# Mutating a minibinder against a Gfa-like protein

The target is a Gfa-like protein from *Pseudomonas batumici*.

Target sequence: MNNQTPHATGTCRCGQVTFETHCGPVITSACHCVGCQKMSSSAFSLTALFPAEGFVITQGIPVIGGLHGTTRHFFCPYCLTWLFTRPAGNEAYIGVRSSLLDNPEHYAPFMETWTREKLSWANTGALVSYEAFPEPQDYPALMAQFSQR

Starting binder: MKKLSKKQKKYLRKVLSENPSYLEAMGMMMAMSADDRYIESFAYYFEDKKGLSEEDVEDLLYIFVSNNSKYYTEEDYQDMLREYRKYRRRKKQ

Predicted structure:
Amino acid sequence: MNNQTPHATGTCRCGQVTFETHCGPVITSACHCVGCQKMSSSAFSLTALFPAEGFVITQGIPVIGGLHGTTRHFFCPYCLTWLFTRPAGNEAYIGVRSSLLDNPEHYAPFMETWTREKLSWANTGALVSYEAFPEPQDYPALMAQFSQR
Amino acid sequence: MKKLSKKQKKYLRKVLSENPSYLEAMGMMMAMSADDRYIESFAYYFEDKKGLSEEDVEDLLYIFVSNNSKYYTEEDYQDMLREYRKYRRRKKQ
């Protein structure tokens, strides 16, 4: 087995939905936008972005919830934990809530976004910060920096 | 539901297919945020950098939704359109 991903499994708060990954994340992030604050009931959301091919639901059936729109946010139907997000139109990646992975200390945010809306007391320890999103052309370099850290 | 000619559909699908790096970045933005603010990035890229008209951008949003219908509904398209129109209002002041 390849140990590229020290955390291979995760679960919702109640344990009814479980999942695993077979690759490490391509980047980790915290998002400070108001939408993330409200949906996480927290100062920010945490994401570990994985290749979707390596992601598998191993127990339970998530439901779509949260913001109705172009992104599909998946939740445990019982405890309502926000589990992951799948973008329509790009099935290559899946954004998993990093705190749900076993050994979540391995998924500290590398970057943070929407600091324009950041609560002044919320510190993530991220190495790079953006007032909004990175420019689209910056993502390959960010992933490369993340992989070399 | 929007009715587009075969010629317009072909053109707009080509526009999407010619911008794979942008669409990949947009997918990452979508996967890492609870917010639909990536629509502003979409509008800036296709309208300001690629020169599409406002009507063509609205049609492009429709084609994007149509291409991904197993994930999207008519309500999703209307939400995207609303965010795009907010962007246009701010841009025009």

None of these binders has been made or tested; all structures and binding effects are predictions.

## Ala31→Ser + Ala34→Pro + Gln78→Glu

Do these mutations make the binder stickier than its parent sequence, the best so far? No, it is predicted to be less sticky. Binder Ala31 rests on the target's Pro87, which the more polar serine only grazes, a possible cost. Proline keeps the contacts of loop residue Ala34 with target Gly35, Cys36 and Met39, adding Trp82 and a backbone hydrogen bond to His73. Position 78 makes no lasting contact.

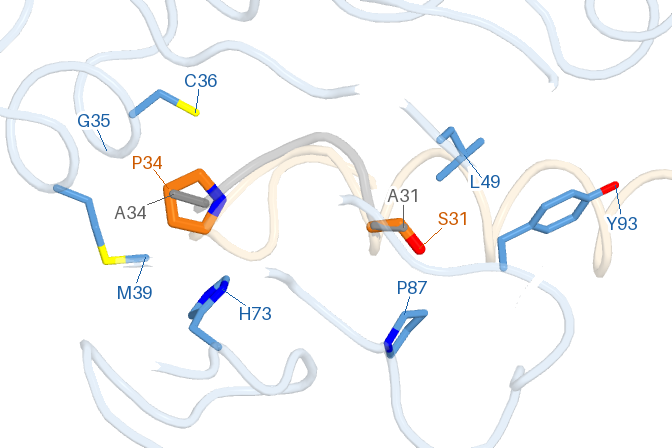
Ala31→Ser and Ala34→Pro, old side chains in gray and new in orange, with target residues including Cys36, His73 and Pro87 in blue. Each close-up shows one of several predicted models, with close polar atoms joined by dashes; the text counts only contacts that most of the models share.

## Met29→Glu + Glu75→Leu

Does this pair leave binding better or worse? Better, by prediction, and it becomes the parent sequence. Met29, in the binder's second helix, lies against target Phe133, Pro136 and Tyr139. Glutamate gives up Pro136 but keeps Phe133 and hydrogen-bonds to Tyr139, plausibly a good partner for a carboxylate. Binder Glu40 also gains a salt bridge to target Arg116. Position 75 stays off the interface, though its contribution cannot be separated.

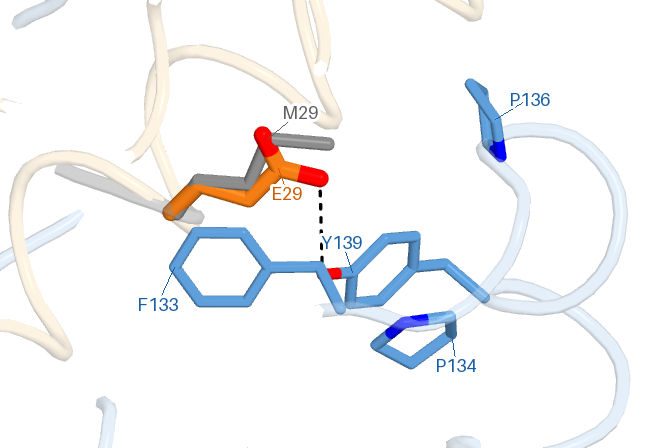
Met29→Glu beside target Phe133, Pro136 and Tyr139.

## Tyr22→Met + Glu24→Asp + Arg37→Lys

Is complex formation favoured or disfavoured by these mutations? It is computed to be favoured, and all three carry forward. Met22 touches target Pro136 as tyrosine did. Lys37, in the binder's third helix, preserves arginine's packing on target Cys33, Trp114 and Phe133 and its salt bridge to Glu117. The shorter Asp24 loses hold of target Tyr93 in this model. These contacts do not explain the gain.

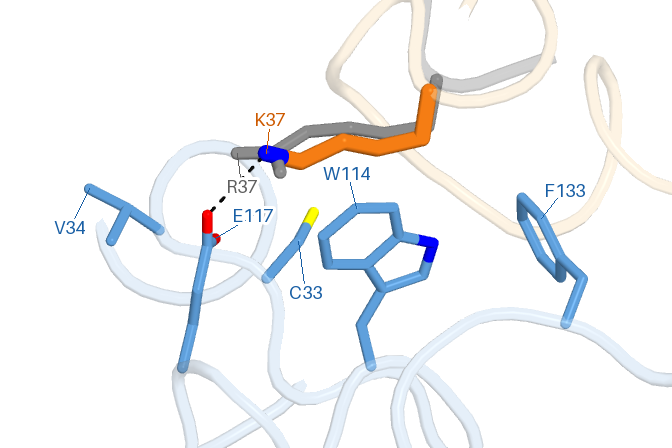
Arg37→Lys among target Cys33, Trp114, Glu117 and Phe133.

## Ala31→Val + Ala34→Leu + Tyr38→Glu

Is the binder stickier with these substitutions? No, it is predicted to be far less sticky, with no reliable bound structure. In the parent sequence, Ala31 touches target Pro87, Ala34 nestles against Cys36 and Trp82, and Tyr38 hydrogen-bonds to Thr70. Enlarging both alanines may crowd the interface, but there are no dependable new contacts to confirm that.

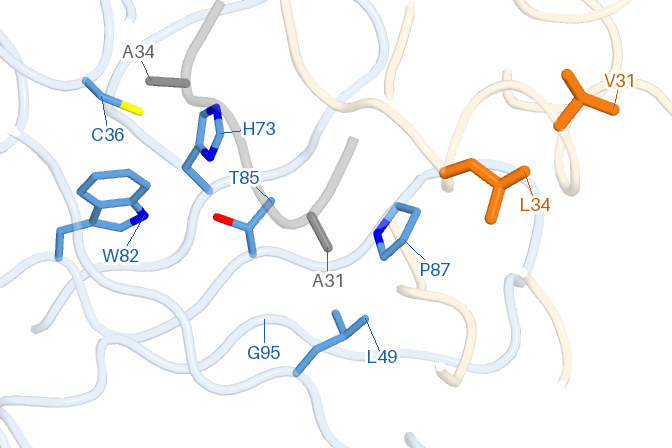
Ala31→Val and Ala34→Leu, laid onto the parent's pose near target Cys36, Trp82 and Pro87.

## Glu29→Ile + Glu40→Gln

Does replacing these glutamates improve or weaken binding? Predicted binding is much weaker. Ile29 retains target Phe133 but loses Tyr139, to which its hydrocarbon side chain cannot hydrogen-bond. Neutral Gln40 still lies on target Trp114 but forfeits the Arg116 salt bridge. Binder Met32 also leaves both target aromatics, Phe133 and Tyr139. Any of these losses could contribute.

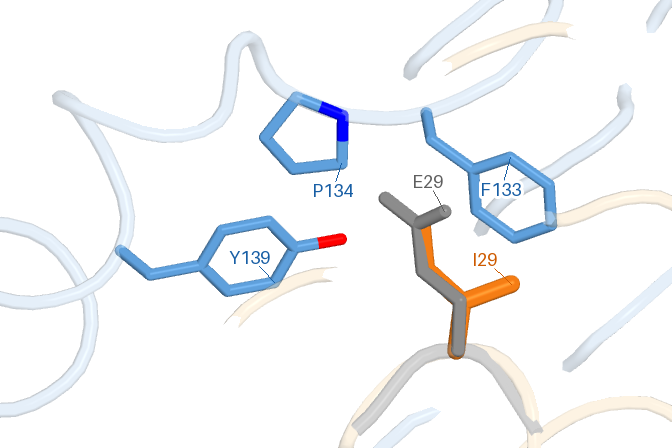
Glu29→Ile beside target Phe133 and Tyr139.

## Ala31→Ile + Glu40→Leu

Do these mutations favour or disfavour the complex? Neither; predicted formation is about unchanged, and the parent sequence stays. Ile31 extends beyond target Pro87 to Leu49, Tyr93 and Ile94, but loses alanine's backbone hydrogen bond to Arg97. Leu40 keeps target Trp114 without bridging to Arg116. Either that bridge is dispensable or the added packing compensates, which makes position 29 the likelier problem in the previous design.

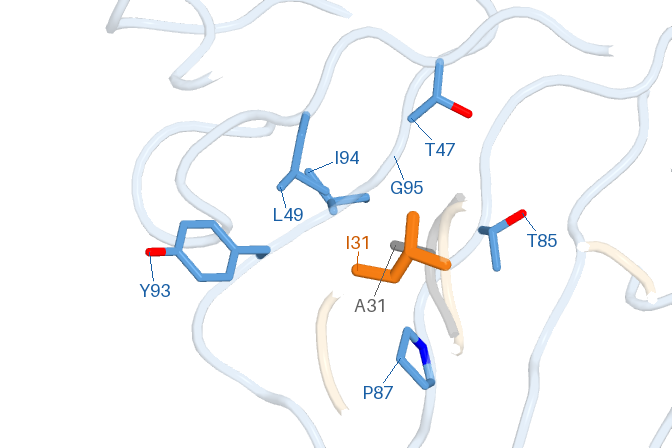
Ala31→Ile among target Leu49, Pro87, Tyr93 and Ile94.

## Ala34→Tyr + Lys37→Met

Does this pair make a stickier binder? No, the prediction is far less sticky. Tyr34 keeps alanine's contacts and adds hydrogen bonds to the backbone of target Gly66 and Leu67, but neighbouring binder Asp35 loses target Cys33 and Gly35. Met37 packs like lysine yet has no charge to offer target Glu117. The extra contacts apparently cannot repay a disturbed loop and a lost salt bridge.

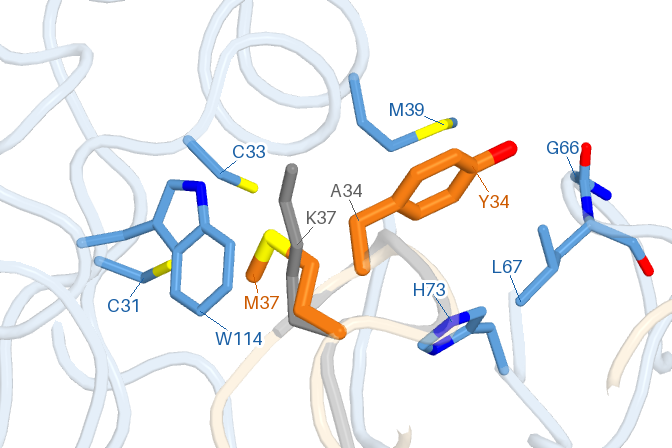
Ala34→Tyr and Lys37→Met near target Cys33, Gly66, Leu67 and Trp114.

## Ala31→Thr + Lys37→Arg

Is binding better or worse with these mutations? Neither; it is modelled as about equal, so neither is kept. Thr31 preserves the contact with target Pro87 and the backbone bond to Arg97, while reaching Leu49, Ile94 and Gly95. Arg37 reproduces lysine's packing and its bridge to target Glu117, suggesting that either positive side chain serves.

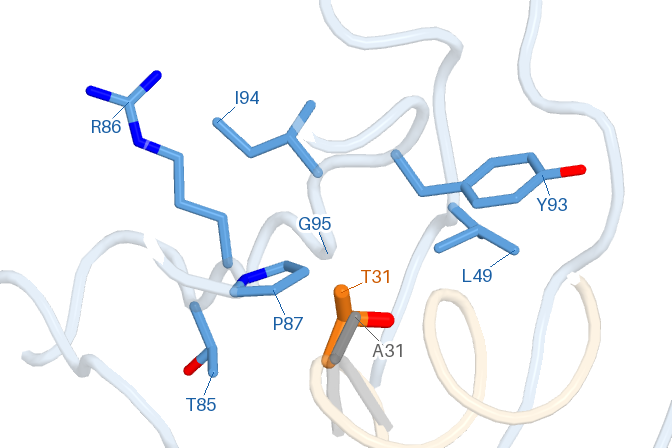
Ala31→Thr beside target Leu49, Pro87, Ile94 and Gly95.

## Gly27→Met + Met28→Phe + Ala34→Leu

Is complex formation helped or hindered by these larger residues? It is predicted to be strongly hindered. Met27 reaches target Asn90, whereas glycine only brushed Pro87. Phe28 trades target Leu49 for Met143. Leu34 loses target Trp82 and the backbone bond to His73, and binder Asp35 again loses its hold. The loop may fit poorly around leucine, though the helix mutations could share the blame.

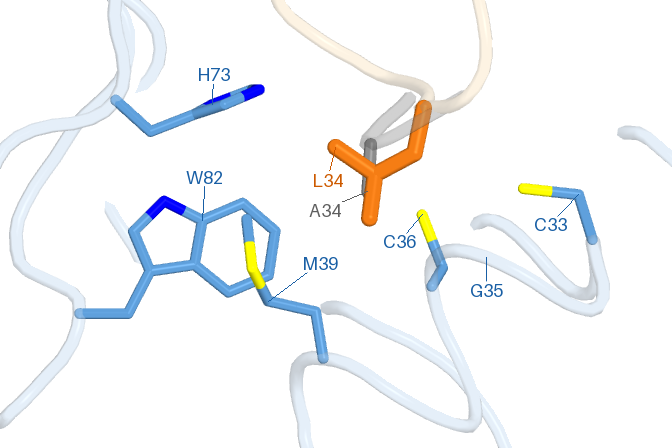
Ala34→Leu among target Cys36, Met39, His73 and Trp82.

## Ser21→Glu + Tyr44→Lys + Tyr72→Leu

Do these mutations make the binder stickier? Yes, it is predicted to be stickier, and this becomes the parent sequence. Position 21 shifts its contact from target Pro136 to Gln137. Leu72, in a binder loop, keeps tyrosine's packing on target Thr70 and Ala88 but gives up Gly89 and a hydrogen bond. Tyr44 hardly touched the target, and Lys44 sits near the like-charged target Arg116. Binder Met30 gains target Thr70, but the contacts offer no clear explanation.

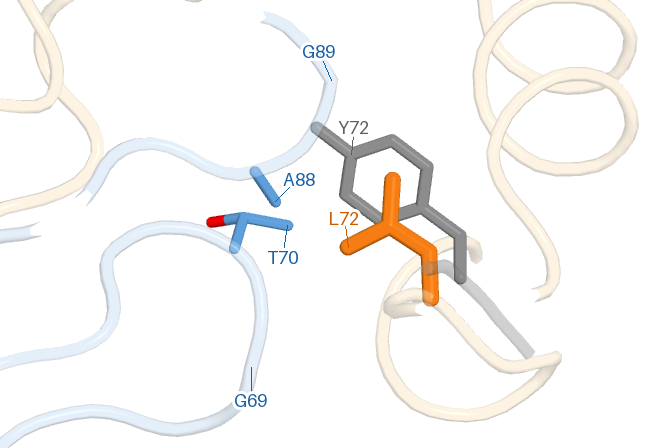
Tyr72→Leu beside target Thr70, Ala88 and Gly89.

## Ala25→Asn + Tyr38→Phe

Does this pair leave binding better or worse than in the parent sequence? Worse, according to the prediction. Binder Ala25 fits against target Pro136 and Tyr139; asparagine swaps the proline packing for a hydrogen bond to its backbone. Phe38 touches target Thr70 but lacks the hydroxyl for tyrosine's hydrogen bond. That loss, or a polar group on a nonpolar patch, may be responsible.

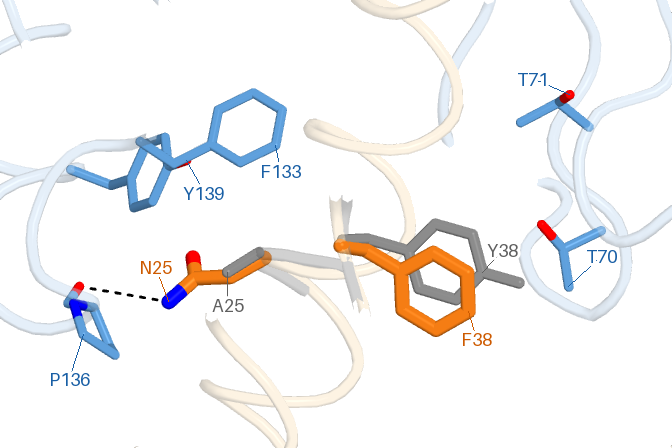
Ala25→Asn and Tyr38→Phe near target Thr70, Pro136 and Tyr139.

## Met22→Ser + Asp35→Ser + Ser41→Ala

Do these smaller residues favour or disfavour the complex? It is computed to be heavily disfavoured, and its arrangement becomes uncertain. Binder Met22 had covered target Pro136, while Ser41 only skimmed Phe133. Binder Asp35 had touched target Cys33 and hydrogen-bonded to the Gly35 backbone, despite the negative Glu117 nearby. Shortening positions 22 and 35 may remove useful anchors.

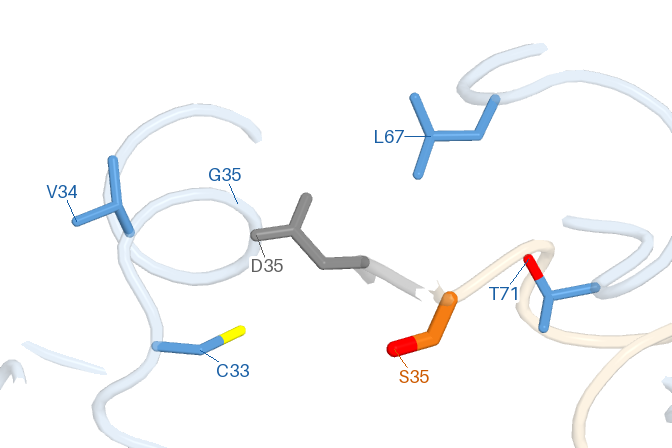
Asp35→Ser, laid onto the parent's pose near target Cys33, Val34 and Gly35.

## Glu29→Asp + Ala34→Leu + Tyr71→Leu

Is this design any stickier? No, it is expected to be much less sticky, and no trustworthy pose emerges. Aspartate may be too short for the bond from binder Glu29 to target Tyr139. Leu71 cannot reproduce tyrosine's hydrogen bond to target Glu91, and Leu34 again puts bulk in the binder's loop. The individual effects cannot be separated.

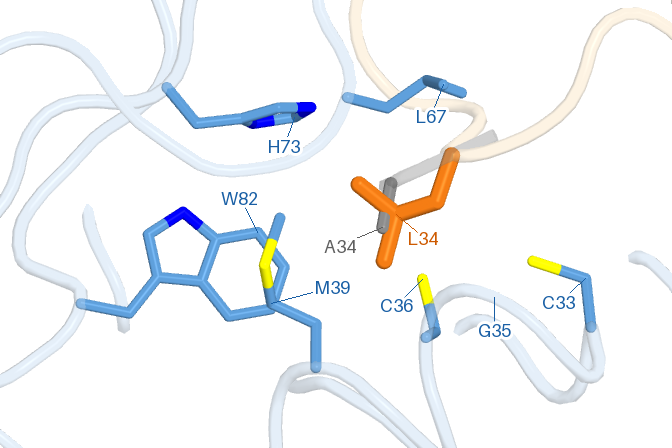
Ala34→Leu near target Gly35, Cys36, His73 and Trp82.

## Ala34→Val + Ser41→Tyr

Does binding get better or worse with this pair? Far worse, by prediction. Val34 keeps alanine's target neighbours but loses the backbone bond to His73. Tyr41 reaches much farther than serine, touching target Pro136 and hydrogen-bonding to the Pro134 backbone. Meanwhile binder Ala31 loses its bond to target Arg97, and binder Met32 leaves Phe133. The added bulk may unseat the centre of the interface.

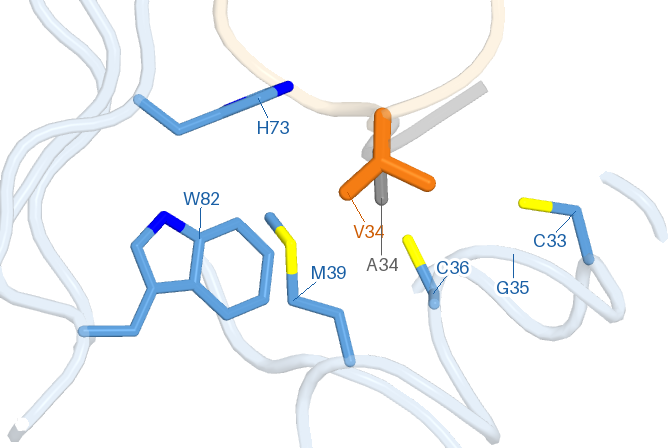
Ala34→Val among target Cys36, Met39, His73 and Trp82.

## Ala31→Gln + Ala34→Gly + Lys37→Arg

Is complex formation favoured by this combination? No, it is predicted to be strongly disfavoured. Gln31 adds hydrogen bonds to the target backbone from Tyr93 to Gly95, and Arg37 keeps lysine's contacts. Gly34, however, loses alanine's packing and its backbone bond to target His73. Since arginine was tolerated earlier, suspicion falls on the emptier, more flexible loop or on the cost of burying glutamine.

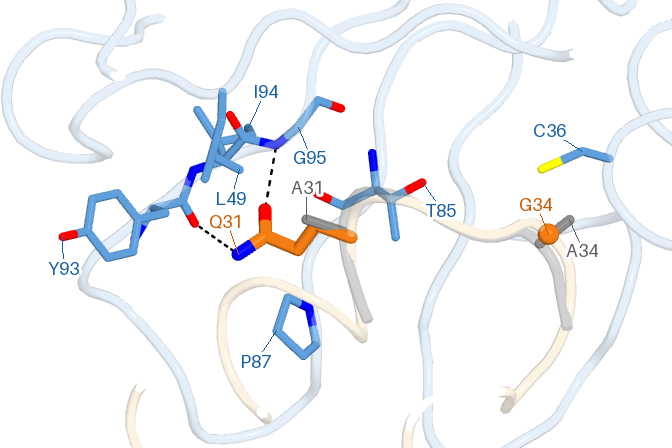
Ala31→Gln and Ala34→Gly near target Cys36, Pro87, Tyr93 and Gly95.

## Lys44→Gln + Asp79→Glu

Do these mutations add stickiness? No, the binder is modelled as about equally sticky, and the parent sequence stays. Gln44 removes the positive charge near target Arg116 and makes no lasting contact. Asp79, in the binder's last helix, only brushed target His68; the longer glutamate hydrogen-bonds to the Gly69 backbone. Both changes look helpful but may be too peripheral to matter.

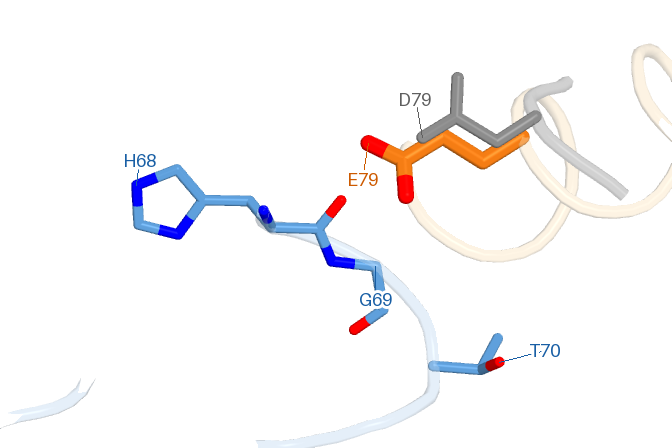
Asp79→Glu beside target His68, Gly69 and Thr70.

## Ser33→Gly + Lys37→Leu + Ser41→Phe

Does this design bind better or worse? Its predicted binding is much worse. Position 33 touches the target only lightly before and after. Leu37 keeps target Cys33 and Trp114 but loses Phe133 and the Glu117 salt bridge. Phe41 settles on target Phe133, Pro136 and Tyr139, while binder Met32 loses both aromatics. The new ring may displace existing packing, compounding the loss of charge.

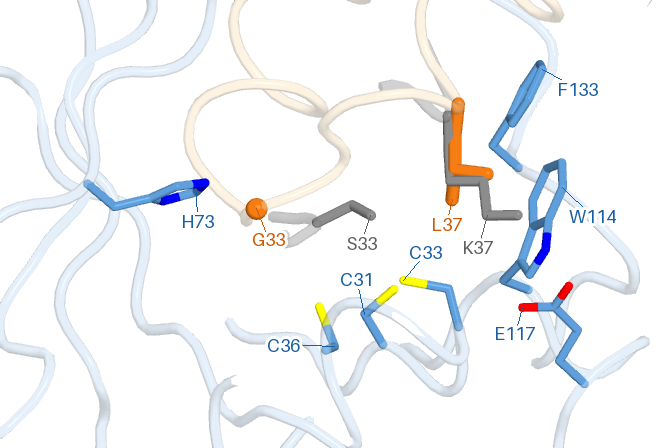
Ser33→Gly and Lys37→Leu near target Cys33, Trp114, Glu117 and Phe133.

## Lys37→Met + Asn68→His + Leu72→Trp

Is the complex favoured or disfavoured here? Disfavoured, in the prediction. His68 keeps asparagine's contact with target Gly89, and Trp72 keeps leucine's with Thr70 and Ala88; each adds a hydrogen bond to the target backbone. Met37 preserves lysine's packing but drops the bridge to target Glu117. That is a plausible cause, since every design with an uncharged residue here falls behind.

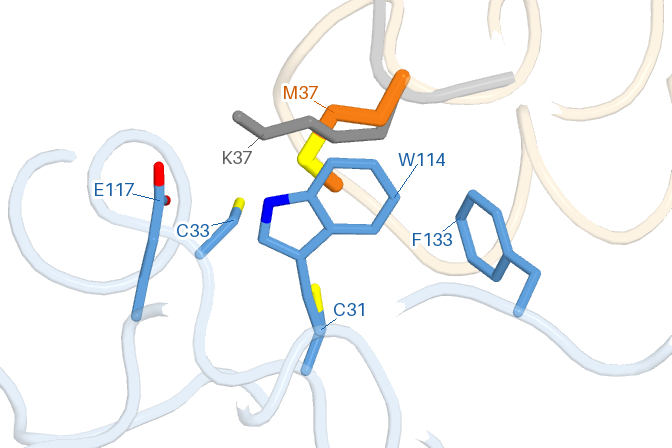
Lys37→Met among target Cys33, Trp114, Glu117 and Phe133.

## What this target wants from a binder

The best design carries Ser21→Glu + Tyr22→Met + Glu24→Asp + Met29→Glu + Arg37→Lys + Tyr44→Lys + Tyr72→Leu + Glu75→Leu. It is predicted to bind far better than the starting binder, with a confidently modelled interface in which Asp24 does hydrogen-bond to target Tyr93.

Final binder: MKKLSKKQKKYLRKVLSENPEMLDAMGMEMAMSADDKYIESFAKYFEDKKGLSEEDVEDLLYIFVSNNSKYLTELDYQDMLREYRKYRRRKKQ

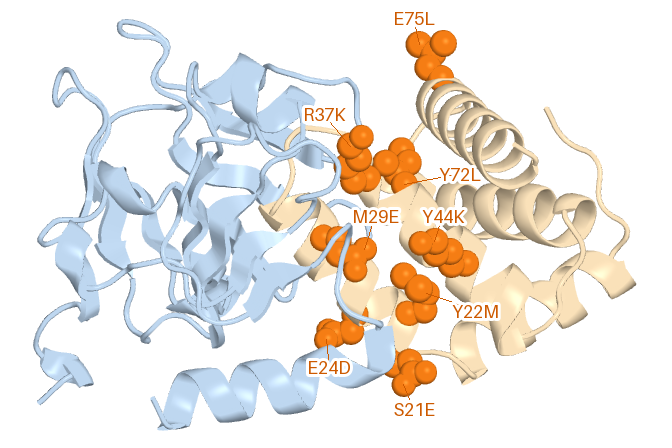
The final complex, with the target in pale blue, the binder in pale orange and side chains that differ from the start as orange spheres.

Because mutations always come in groups, each positional preference is an inference. The predictions favour a largely nonpolar second helix, with binder Met22, Ala25, Met28 and Met32 covering the target surface around Phe133, Pro136 and Tyr139, and Met30 against Thr70 and Pro87. They favour glutamate at binder position 29, hydrogen-bonded to target Tyr139. Position 31 accepts alanine, threonine or isoleucine against target Pro87.

In the following loop and helix, they favour alanine at binder position 34, beside target Cys36 and Trp82; every design replacing it, with a larger or smaller residue, does worse. They also favour Asp35 against the target's Gly35 backbone, lysine or arginine at 37 opposite target Glu117, and tyrosines at 38 and 71 bonding to target Thr70 and Glu91. Binder positions 40, 44 and 79 seem more forgiving.

The predictions argue against an uncharged residue at binder position 37, an aromatic ring at 41, and new contacts gained at the expense of the loop's close fit.